Fucose-specific lectin from Dothideomycetes: design review of a nanobody binder

The target is a fucose-specific lectin from Dothideomycetes, and the sequence shown may be one domain of it. No measurement supports the structures or the outcomes described here; all of them were computed.

Target sequence, numbered from its first residue: MGATKIRTVESTGVKLAEKCKEITKYDCSEPTWTTHQDRDEIAPPAGTVAIVVDLRNAWGSIRIYQTQNDDYVDMVGMDEKKNLVIVPWQDDWTYLCTGSPQVGCVMKK

Starting nanobody, numbered straight along the chain rather than by an antibody scheme: EVQLVESGGGLVQPGGSLRLSCTASGMFDDWIRMGWYRQAPGNQRELAATIFGNGKTYYADSVKGRFTISRDKNTVYLQMNSLKPEDTAVYYCHLRSADDLDFDDKYWGQGTQVTVSS

The two are predicted to dock like this:
Amino acid sequence: MGATKIRTVESTGVKLAEKCKEITKYDCSEPTWTTHQDRDEIAPPAGTVAIVVDLRNAWGSIRIYQTQNDDYVDMVGMDEKKNLVIVPWQDDWTYLCTGSPQVGCVMKK
Amino acid sequence: EVQLVESGGGLVQPGGSLRLSCTASGMFDDWIRMGWYRQAPGNQRELAATIFGNGKTYYADSVKGRFTISRDKNTVYLQMNSLKPEDTAVYYCHLRSADDLDFDDKYWGQGTQVTVSS
């Protein structure tokens, strides 16, 4: 149970892609960033290998659910404030937004 | 308390169509997702289709292009076209609401039988 959450100080798309490659072992795209609205629930595209949650300057959090059974997986928010957080992703997950979190989607190249 | 009332199941020939409906009685406008799971005999329950509060939809690969989920307030409909024998299952309505800070409020219907047979 739970998600892997890796805090990082890297802030550029190239460096984030390199960090995601270290973690996932895939060649990774730079993150594609979206600022979400409160109560948005997102199913990232198939082939998403990680997401990056930017909690440095934005108010917000996400809750991760497994789509197939709608079970809660984990949260990225309160404990990770002031960080960029890399989350290795599974294709059957969604995330529910609270506040206006900024999330970068990282694809397998 | 929220109750989910399903209707629209039945017996249909292959290639036919059915439309399921599910109404969430006792629910106000604050649901996050509502949709349909199905369970064939001997199988685990699987997600077929869901619609989120923001209007986005999700479909299992096995039904994509044949099923359409839609919403009218607290009622969701599942239009099932080009039905196959493999679609035979009990279809359960499912709802998750954002009712509590630390808990998921998830609700299930009693199920409606869909049978696709010659």

1. The first mutant put tyrosine in place of Arg33, in CDR1 of the binder. Arg33 lay against the target's Asp70 and formed a salt bridge with it. Predicted binding was far weaker, and the working design stayed as it was. The model gave no trustworthy placement for Tyr33, so its new contacts are unknown. Tyrosine is aromatic and uncharged, so it could not have replaced the salt bridge, but the contacts alone do not show whether that loss or a poor fit of the ring was to blame.

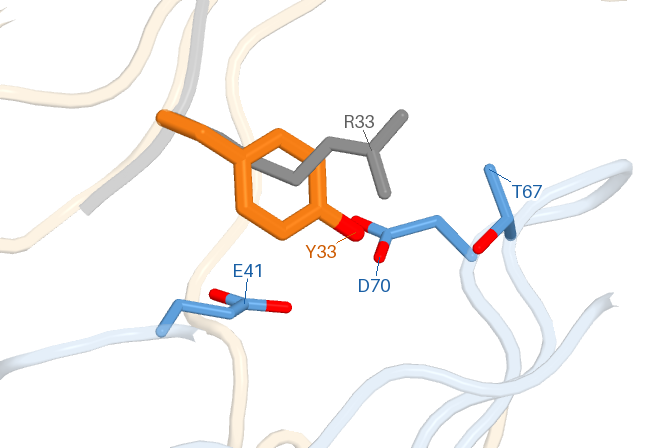
Tyrosine in place of the binder's Arg33, laid onto the earlier design's pose, with the old side chain gray, the new one orange and target residues Glu41, Thr67 and Asp70 blue. Throughout, dashed lines are the polar contacts of just the one model drawn; the text follows the consensus of the predictions, so the two can differ.

2. The second mutant carried two edits: leucine in place of Phe52 in CDR2, and glutamate in place of Asp104 in CDR3. Phe52 packed against the target's Glu41, while Asp104 made only faint contact with the target's Tyr65, Asp70 and Tyr72. The modelled interface deteriorated, and neither edit was kept. Leu52 still rested on Glu41, and Glu104 had no lasting contact. Elsewhere, the binder's Arg33 gained a salt bridge with Glu41, but Ile32 lost its packing on the target's Arg39. Leucine offers less surface than phenylalanine, which may have contributed, though the paired edits leave the shares unresolved.

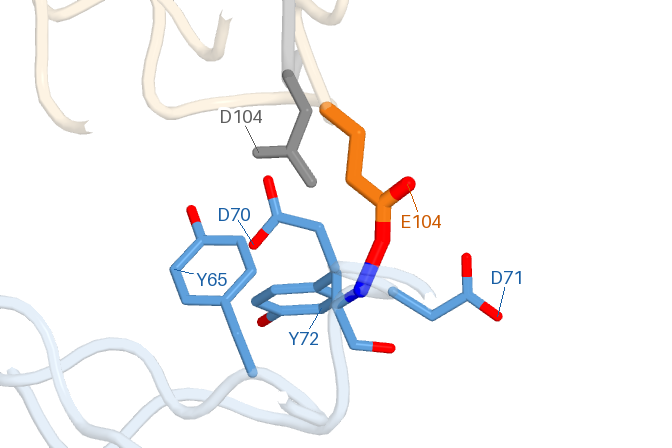
Glutamate in place of the binder's Asp104, near target residues Tyr65, Asp70, Asp71 and Tyr72.

3. Next came serine in place of Asp100 and asparagine in place of Lys106, both in CDR3. Asp100 only grazed the target's Arg63. Lys106 was much more engaged: it hydrogen-bonded to the backbone of the target's Asp70, packed against that residue and formed a salt bridge with Asp71. Computed binding went down sharply, and the working design was unchanged. Neither new residue could be placed with confidence. Asparagine has no charge to offer Asp71, a likely part of the loss, but this mutant could not separate the two edits.

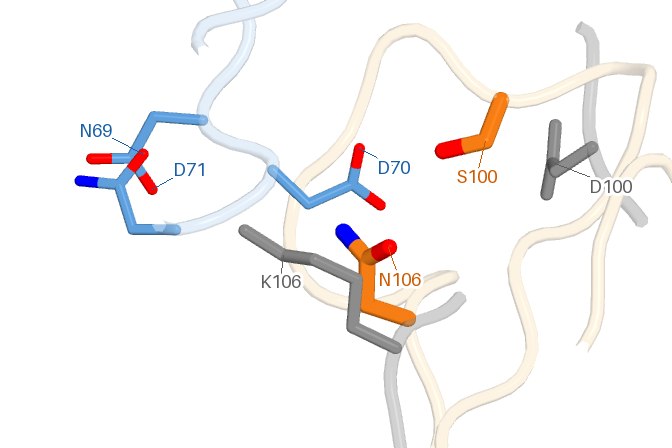
Asparagine in place of the binder's Lys106 and serine in place of Asp100, with target residues Asn69, Asp70 and Asp71.

4. The fourth mutant had serine in place of Asp102, another CDR3 residue, which had no lasting contact with the target. Predicted affinity was essentially level with that of the working design, which was retained. Ser102 came just close enough to touch the target's Arg63, and the salt bridge between the binder's Asp30 and the target's Arg39 disappeared from the model. A small polar residue in place of one that did little at the interface would be expected to change little, and the lost salt bridge carried no visible penalty overall.

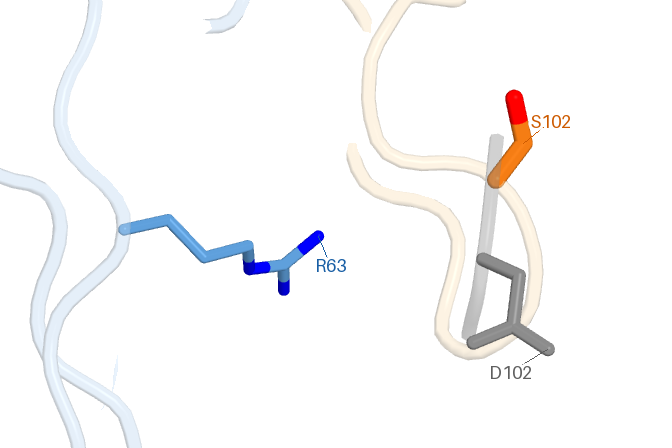
Serine in place of the binder's Asp102, with target residue Arg63.

5. Tyrosine in place of Arg33 was then tried together with tyrosine in place of Leu101. Arg33 still packed on and paired with the target's Asp70, whereas Leu101, in CDR3, had no steady partner on the target. The modelled interface deteriorated greatly, so both edits were dropped. Neither tyrosine had a dependable position in the model. The result matched that of tyrosine at position 33 alone, so the second aromatic residue brought no evident rescue; whether it did further harm cannot be told.

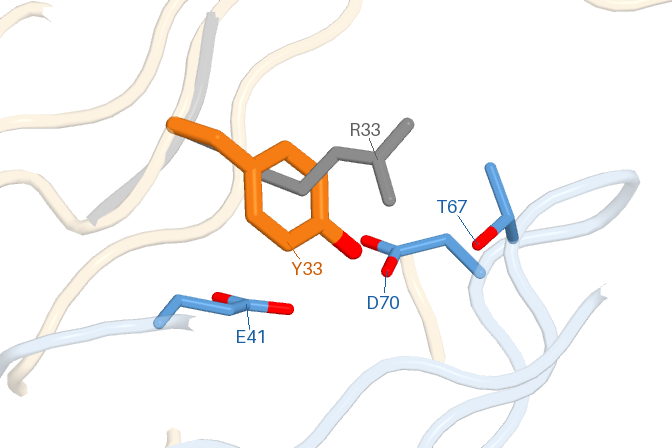
Tyrosine in place of the binder's Arg33, laid onto the earlier design's pose, with target residues Glu41, Thr67 and Asp70.

6. Arginine in place of Gly53 was an edit in CDR2, where glycine had no side chain to reach the target and made no steady contact. Predicted binding was stronger, and this mutant became the working design. Arg53 packed against the target's Arg39, even though the two positive charges sat close together. The binder's Tyr37 also gained a hydrogen bond to the backbone of the target's Gln68. The likely benefit was the added side-chain surface, which seems to have outweighed the cost of like charges.

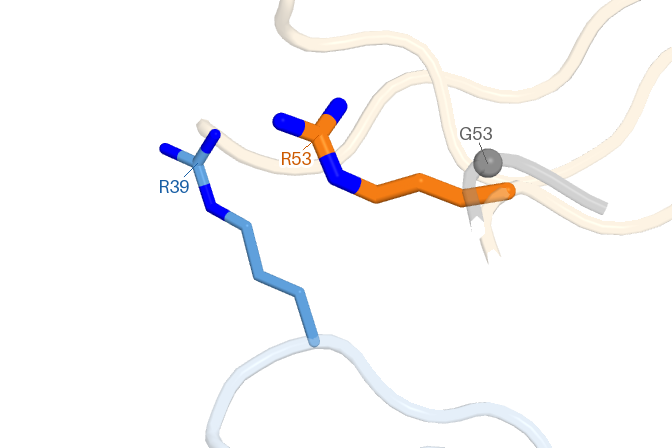
Arginine in place of the binder's Gly53, beside target residue Arg39.

7. Glutamate in place of Asp104 was now tested alone, on the design carrying Arg53. Asp104 had no lasting contact with the target in this model. Predicted affinity was about the same, and the working design was not replaced. Glu104 likewise found no steady partner. The edit kept the negative charge and only lengthened the side chain, which fits the lack of effect. This also made Leu52 the likelier source of the loss in the second mutant, although that pair had been tested before Arg53 was present.

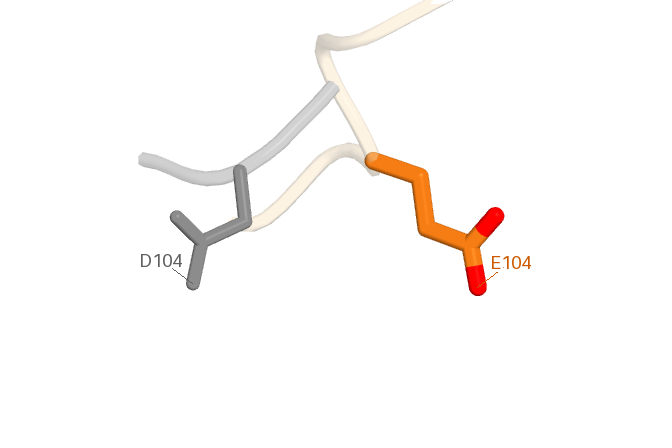
Glutamate in place of the binder's Asp104, with the old binder laid onto the new pose and no target residue close enough to be drawn.

8. Asparagine in place of Lys106 also returned as a single edit. Lys106 was still bonded to the backbone of the target's Asp70, packed on that residue and paired with Asp71. Computed binding again went down by a large margin, and lysine was kept. The model did not settle on a position for Asn106. This showed that the edit at 106 was enough for a large predicted loss without any change at Asp100. Asparagine is shorter and uncharged, so losing the salt bridge with Asp71 is a reasonable explanation.

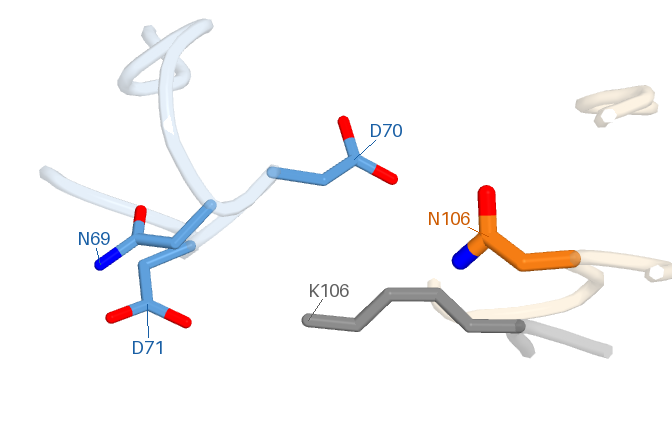
Asparagine in place of the binder's Lys106, with target residues Asn69, Asp70 and Asp71.

9. The ninth mutant combined asparagine in place of Arg33 with serine in place of Arg53. Arg33 now hydrogen-bonded to the backbone of the target's Thr67 as well as packing on and pairing with Asp70; Arg53 lay against the target's Arg39. Predicted binding was much weaker, and both arginines stayed. Neither replacement had a reliable placement. Both new side chains were smaller and uncharged, so lost surface and lost charge may each have mattered, but the pair does not show which position cost more.

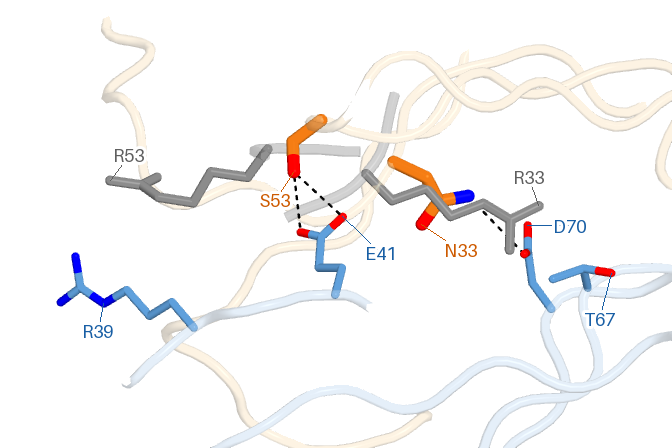
Asparagine in place of the binder's Arg33 and serine in place of Arg53, with target residues Arg39, Glu41, Thr67 and Asp70.

10. Here tyrosine took the place of Asp29 in CDR1, and lysine the place of Asn54 in CDR2. Asp29 only brushed the target's Arg39, but Asn54 hydrogen-bonded to the backbone of the target's Glu41. The modelled interface was far poorer, and the working design stood. No dependable contacts could be read for either new residue. One edit removed a negative charge near Arg39 and the other put Asn54's hydrogen bond at risk; either could have contributed, and the trial does not divide the blame.

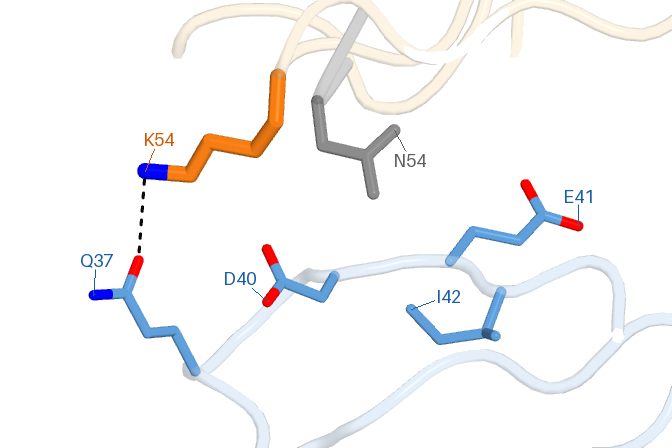
Lysine in place of the binder's Asn54, with target residues Gln37, Asp40, Glu41 and Ile42.

11. Histidine in place of Phe52 was paired with tyrosine in place of His94. Phe52 packed on the target's Glu41, and His94, in CDR3, both hydrogen-bonded to and packed on Asp70. Predicted affinity was lower, and the edits were not carried forward. His52 kept the packing and added a hydrogen bond to Glu41, while Tyr94 retained both kinds of contact with Asp70. Around them, the binder's Tyr37 exchanged its bonds to the backbone of Thr67 and Gln68 for one to Asn69 and lost its packing on Gln68, while Leu47 began packing on Asn69. The local contacts do not explain the loss; this rearrangement may.

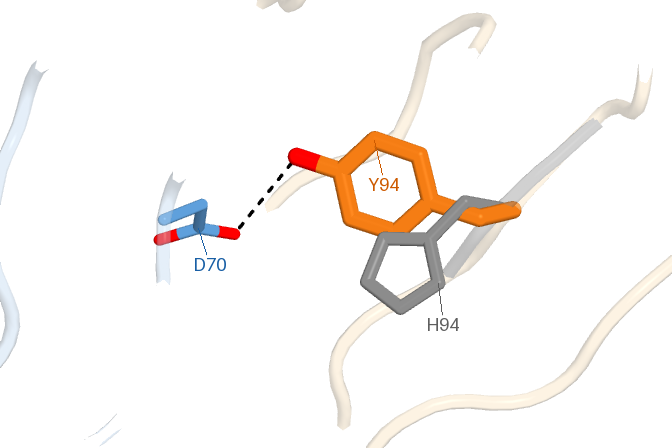
Tyrosine in place of the binder's His94, with the old binder laid onto the new pose and target residue Asp70.

12. The next pair was leucine in place of Phe52 and serine in place of Lys106. Phe52 still packed on the target's Glu41, and Lys106 still held Asp70 and the salt bridge with Asp71. Computed binding fell steeply, leaving the working design in place. Neither Leu52 nor Ser106 could be positioned with confidence. Serine is short and neutral and cannot supply lysine's charge, which probably accounted for much of the loss, but the contribution of Leu52 remained mixed in.

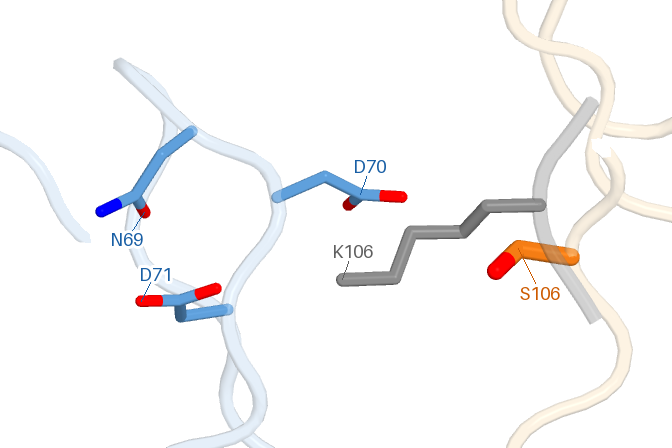
Serine in place of the binder's Lys106, with target residues Asn69, Asp70 and Asp71.

13. Methionine in place of Tyr58, in CDR2, was joined by aspartate in place of Phe103, in CDR3. Tyr58 packed on the target's Thr67, and Phe103 barely reached Arg63. The modelled interface improved, and both edits entered the working design. Met58 packed on the target's Thr94 instead, while Asp103 had no steady contact. Lys106 gained a hydrogen bond to the backbone of Asn69, but Arg33 lost its bond to the backbone of Thr67, and Tyr37 lost its bond to the backbone of Gln68 and its packing there. Methionine's flexible, nonpolar chain may have suited the new contact, but the gain belongs to the pair.

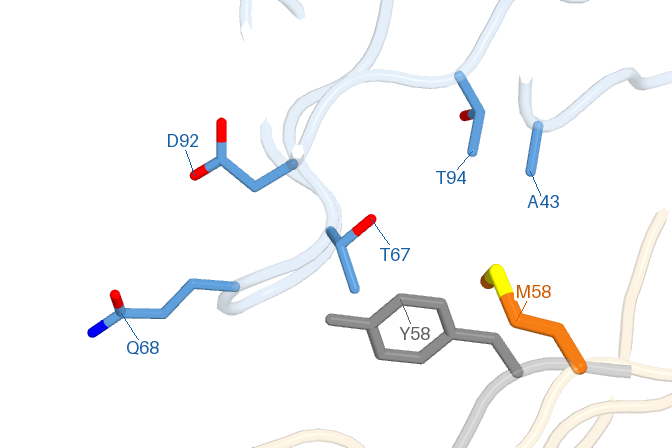
Methionine in place of the binder's Tyr58, with target residues Ala43, Thr67, Gln68, Asp92 and Thr94.

14. In CDR1, glutamate in place of Asp29 was combined with threonine in place of Ile32. Asp29 had no lasting contact by this stage, while Ile32 packed on the target's Arg39, Glu41 and Leu96. Predicted binding was weaker, and the working design was kept. Glu29 remained without a steady partner, and Thr32 packed only on Leu96. Tyr37 regained some packing on Gln68. Threonine is smaller and more polar than isoleucine, so reduced nonpolar contact was the likelier cause, though the edits were not separated.

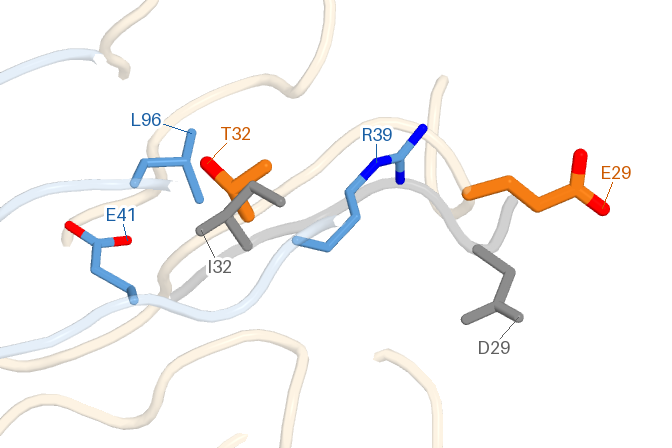
Threonine in place of the binder's Ile32 and glutamate in place of Asp29, with target residues Arg39, Glu41 and Leu96.

15. Isoleucine in place of Arg33 returned to the position facing the target's Asp70, where arginine supplied packing and a salt bridge. Predicted affinity was nearly unchanged, and arginine was retained. Ile33 packed on Glu41 instead. Tyr37 gained packing on Gln68 and Phe52 on Ala43, while Leu47 lost Thr67, Met58 lost Thr94 and Lys106 lost its bond to the backbone of Asn69. New nonpolar packing may have offset the missing charge. Loss of the salt bridge therefore cannot by itself explain the poor results with tyrosine, although those were modelled in an earlier background.

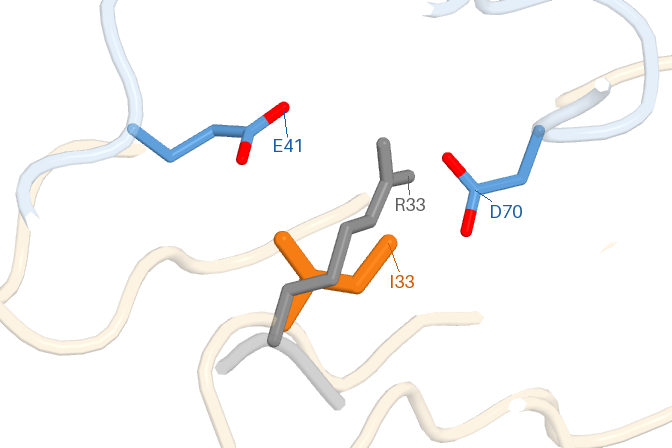
Isoleucine in place of the binder's Arg33, with target residues Glu41 and Asp70.

16. Arginine in place of Lys106 kept a positive charge at this CDR3 position. Lysine bonded to the backbone of the target's Asn69 and Asp70, packed on Asp70 and formed its salt bridge with Asp71. Computed binding nevertheless went down greatly, and lysine stayed. Arg106 bonded to the backbone of Asp70 and moved its salt bridge to that residue, losing Asp71 and Asn69. Leu47 and Arg33 also shifted their contacts. Arginine is bulkier than lysine, so charge alone was apparently not enough without lysine's size and shape.

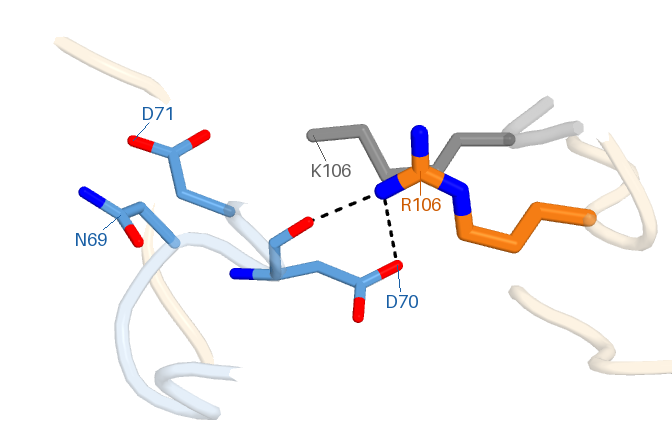
Arginine in place of the binder's Lys106, with target residues Asn69, Asp70 and Asp71.

17. The last mutant had tyrosine in place of Arg96, in CDR3. Arg96 formed salt bridges with the target's Glu41 and Asp70 and packed on Tyr65 and Asp70. Predicted binding was far weaker, and the working design was left unchanged. Tyr96 had no trustworthy placement. Tyrosine could offer an aromatic surface but no positive charge for the two acids, which is the likely reason for the loss.

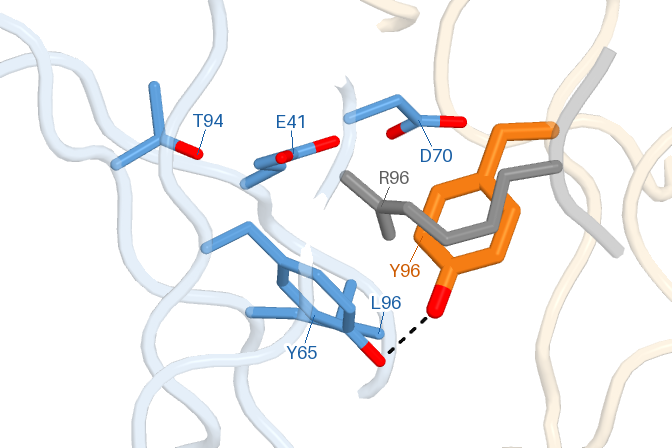
Tyrosine in place of the binder's Arg96, with target residues Glu41, Tyr65, Asp70, Thr94 and Leu96.

The best design was therefore the mutant from the thirteenth trial, carrying Arg53, Met58 and Asp103. Its predicted binding was far stronger than that of the starting nanobody, with moderate confidence in the modelled interface.

Final nanobody sequence: EVQLVESGGGLVQPGGSLRLSCTASGMFDDWIRMGWYRQAPGNQRELAATIFRNGKTMYADSVKGRFTISRDKNTVYLQMNSLKPEDTAVYYCHLRSADDLDDDDKYWGQGTQVTVSS

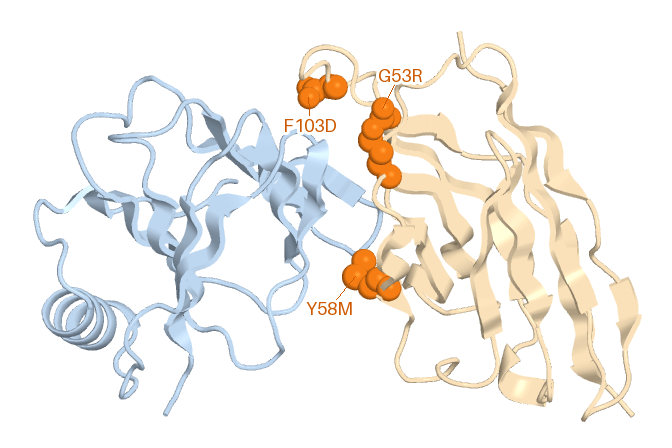
The whole final complex, with the target pale blue, the binder pale orange and the side chains that differ from the start shown as orange spheres.

What this target wants, as far as the predictions go, is a positively charged CDR3 set against its acidic patch of Glu41, Asp70 and Asp71. They favored lysine at 106 most consistently: asparagine and arginine each brought a large loss alone, and serine did so alongside another edit. Arginine was favored over tyrosine at 96, the only replacement tried there. Position 33 was more forgiving, since isoleucine held level with arginine, but tyrosine is best avoided; asparagine failed only in company with the loss of Arg53. At 52, the predictions favored phenylalanine over leucine or histidine, always with a second edit present. A nonpolar isoleucine at 32 looked preferable to threonine, with similar doubt. At 53, a long side chain that could pack on Arg39 was favored over glycine, despite the like charges. Methionine at 58 and aspartate at 103 were favored as a pair, and their separate worth remains open. Positions 102 and 104, which had little or no contact with the target, tolerated small polar or acidic changes and offered little to gain.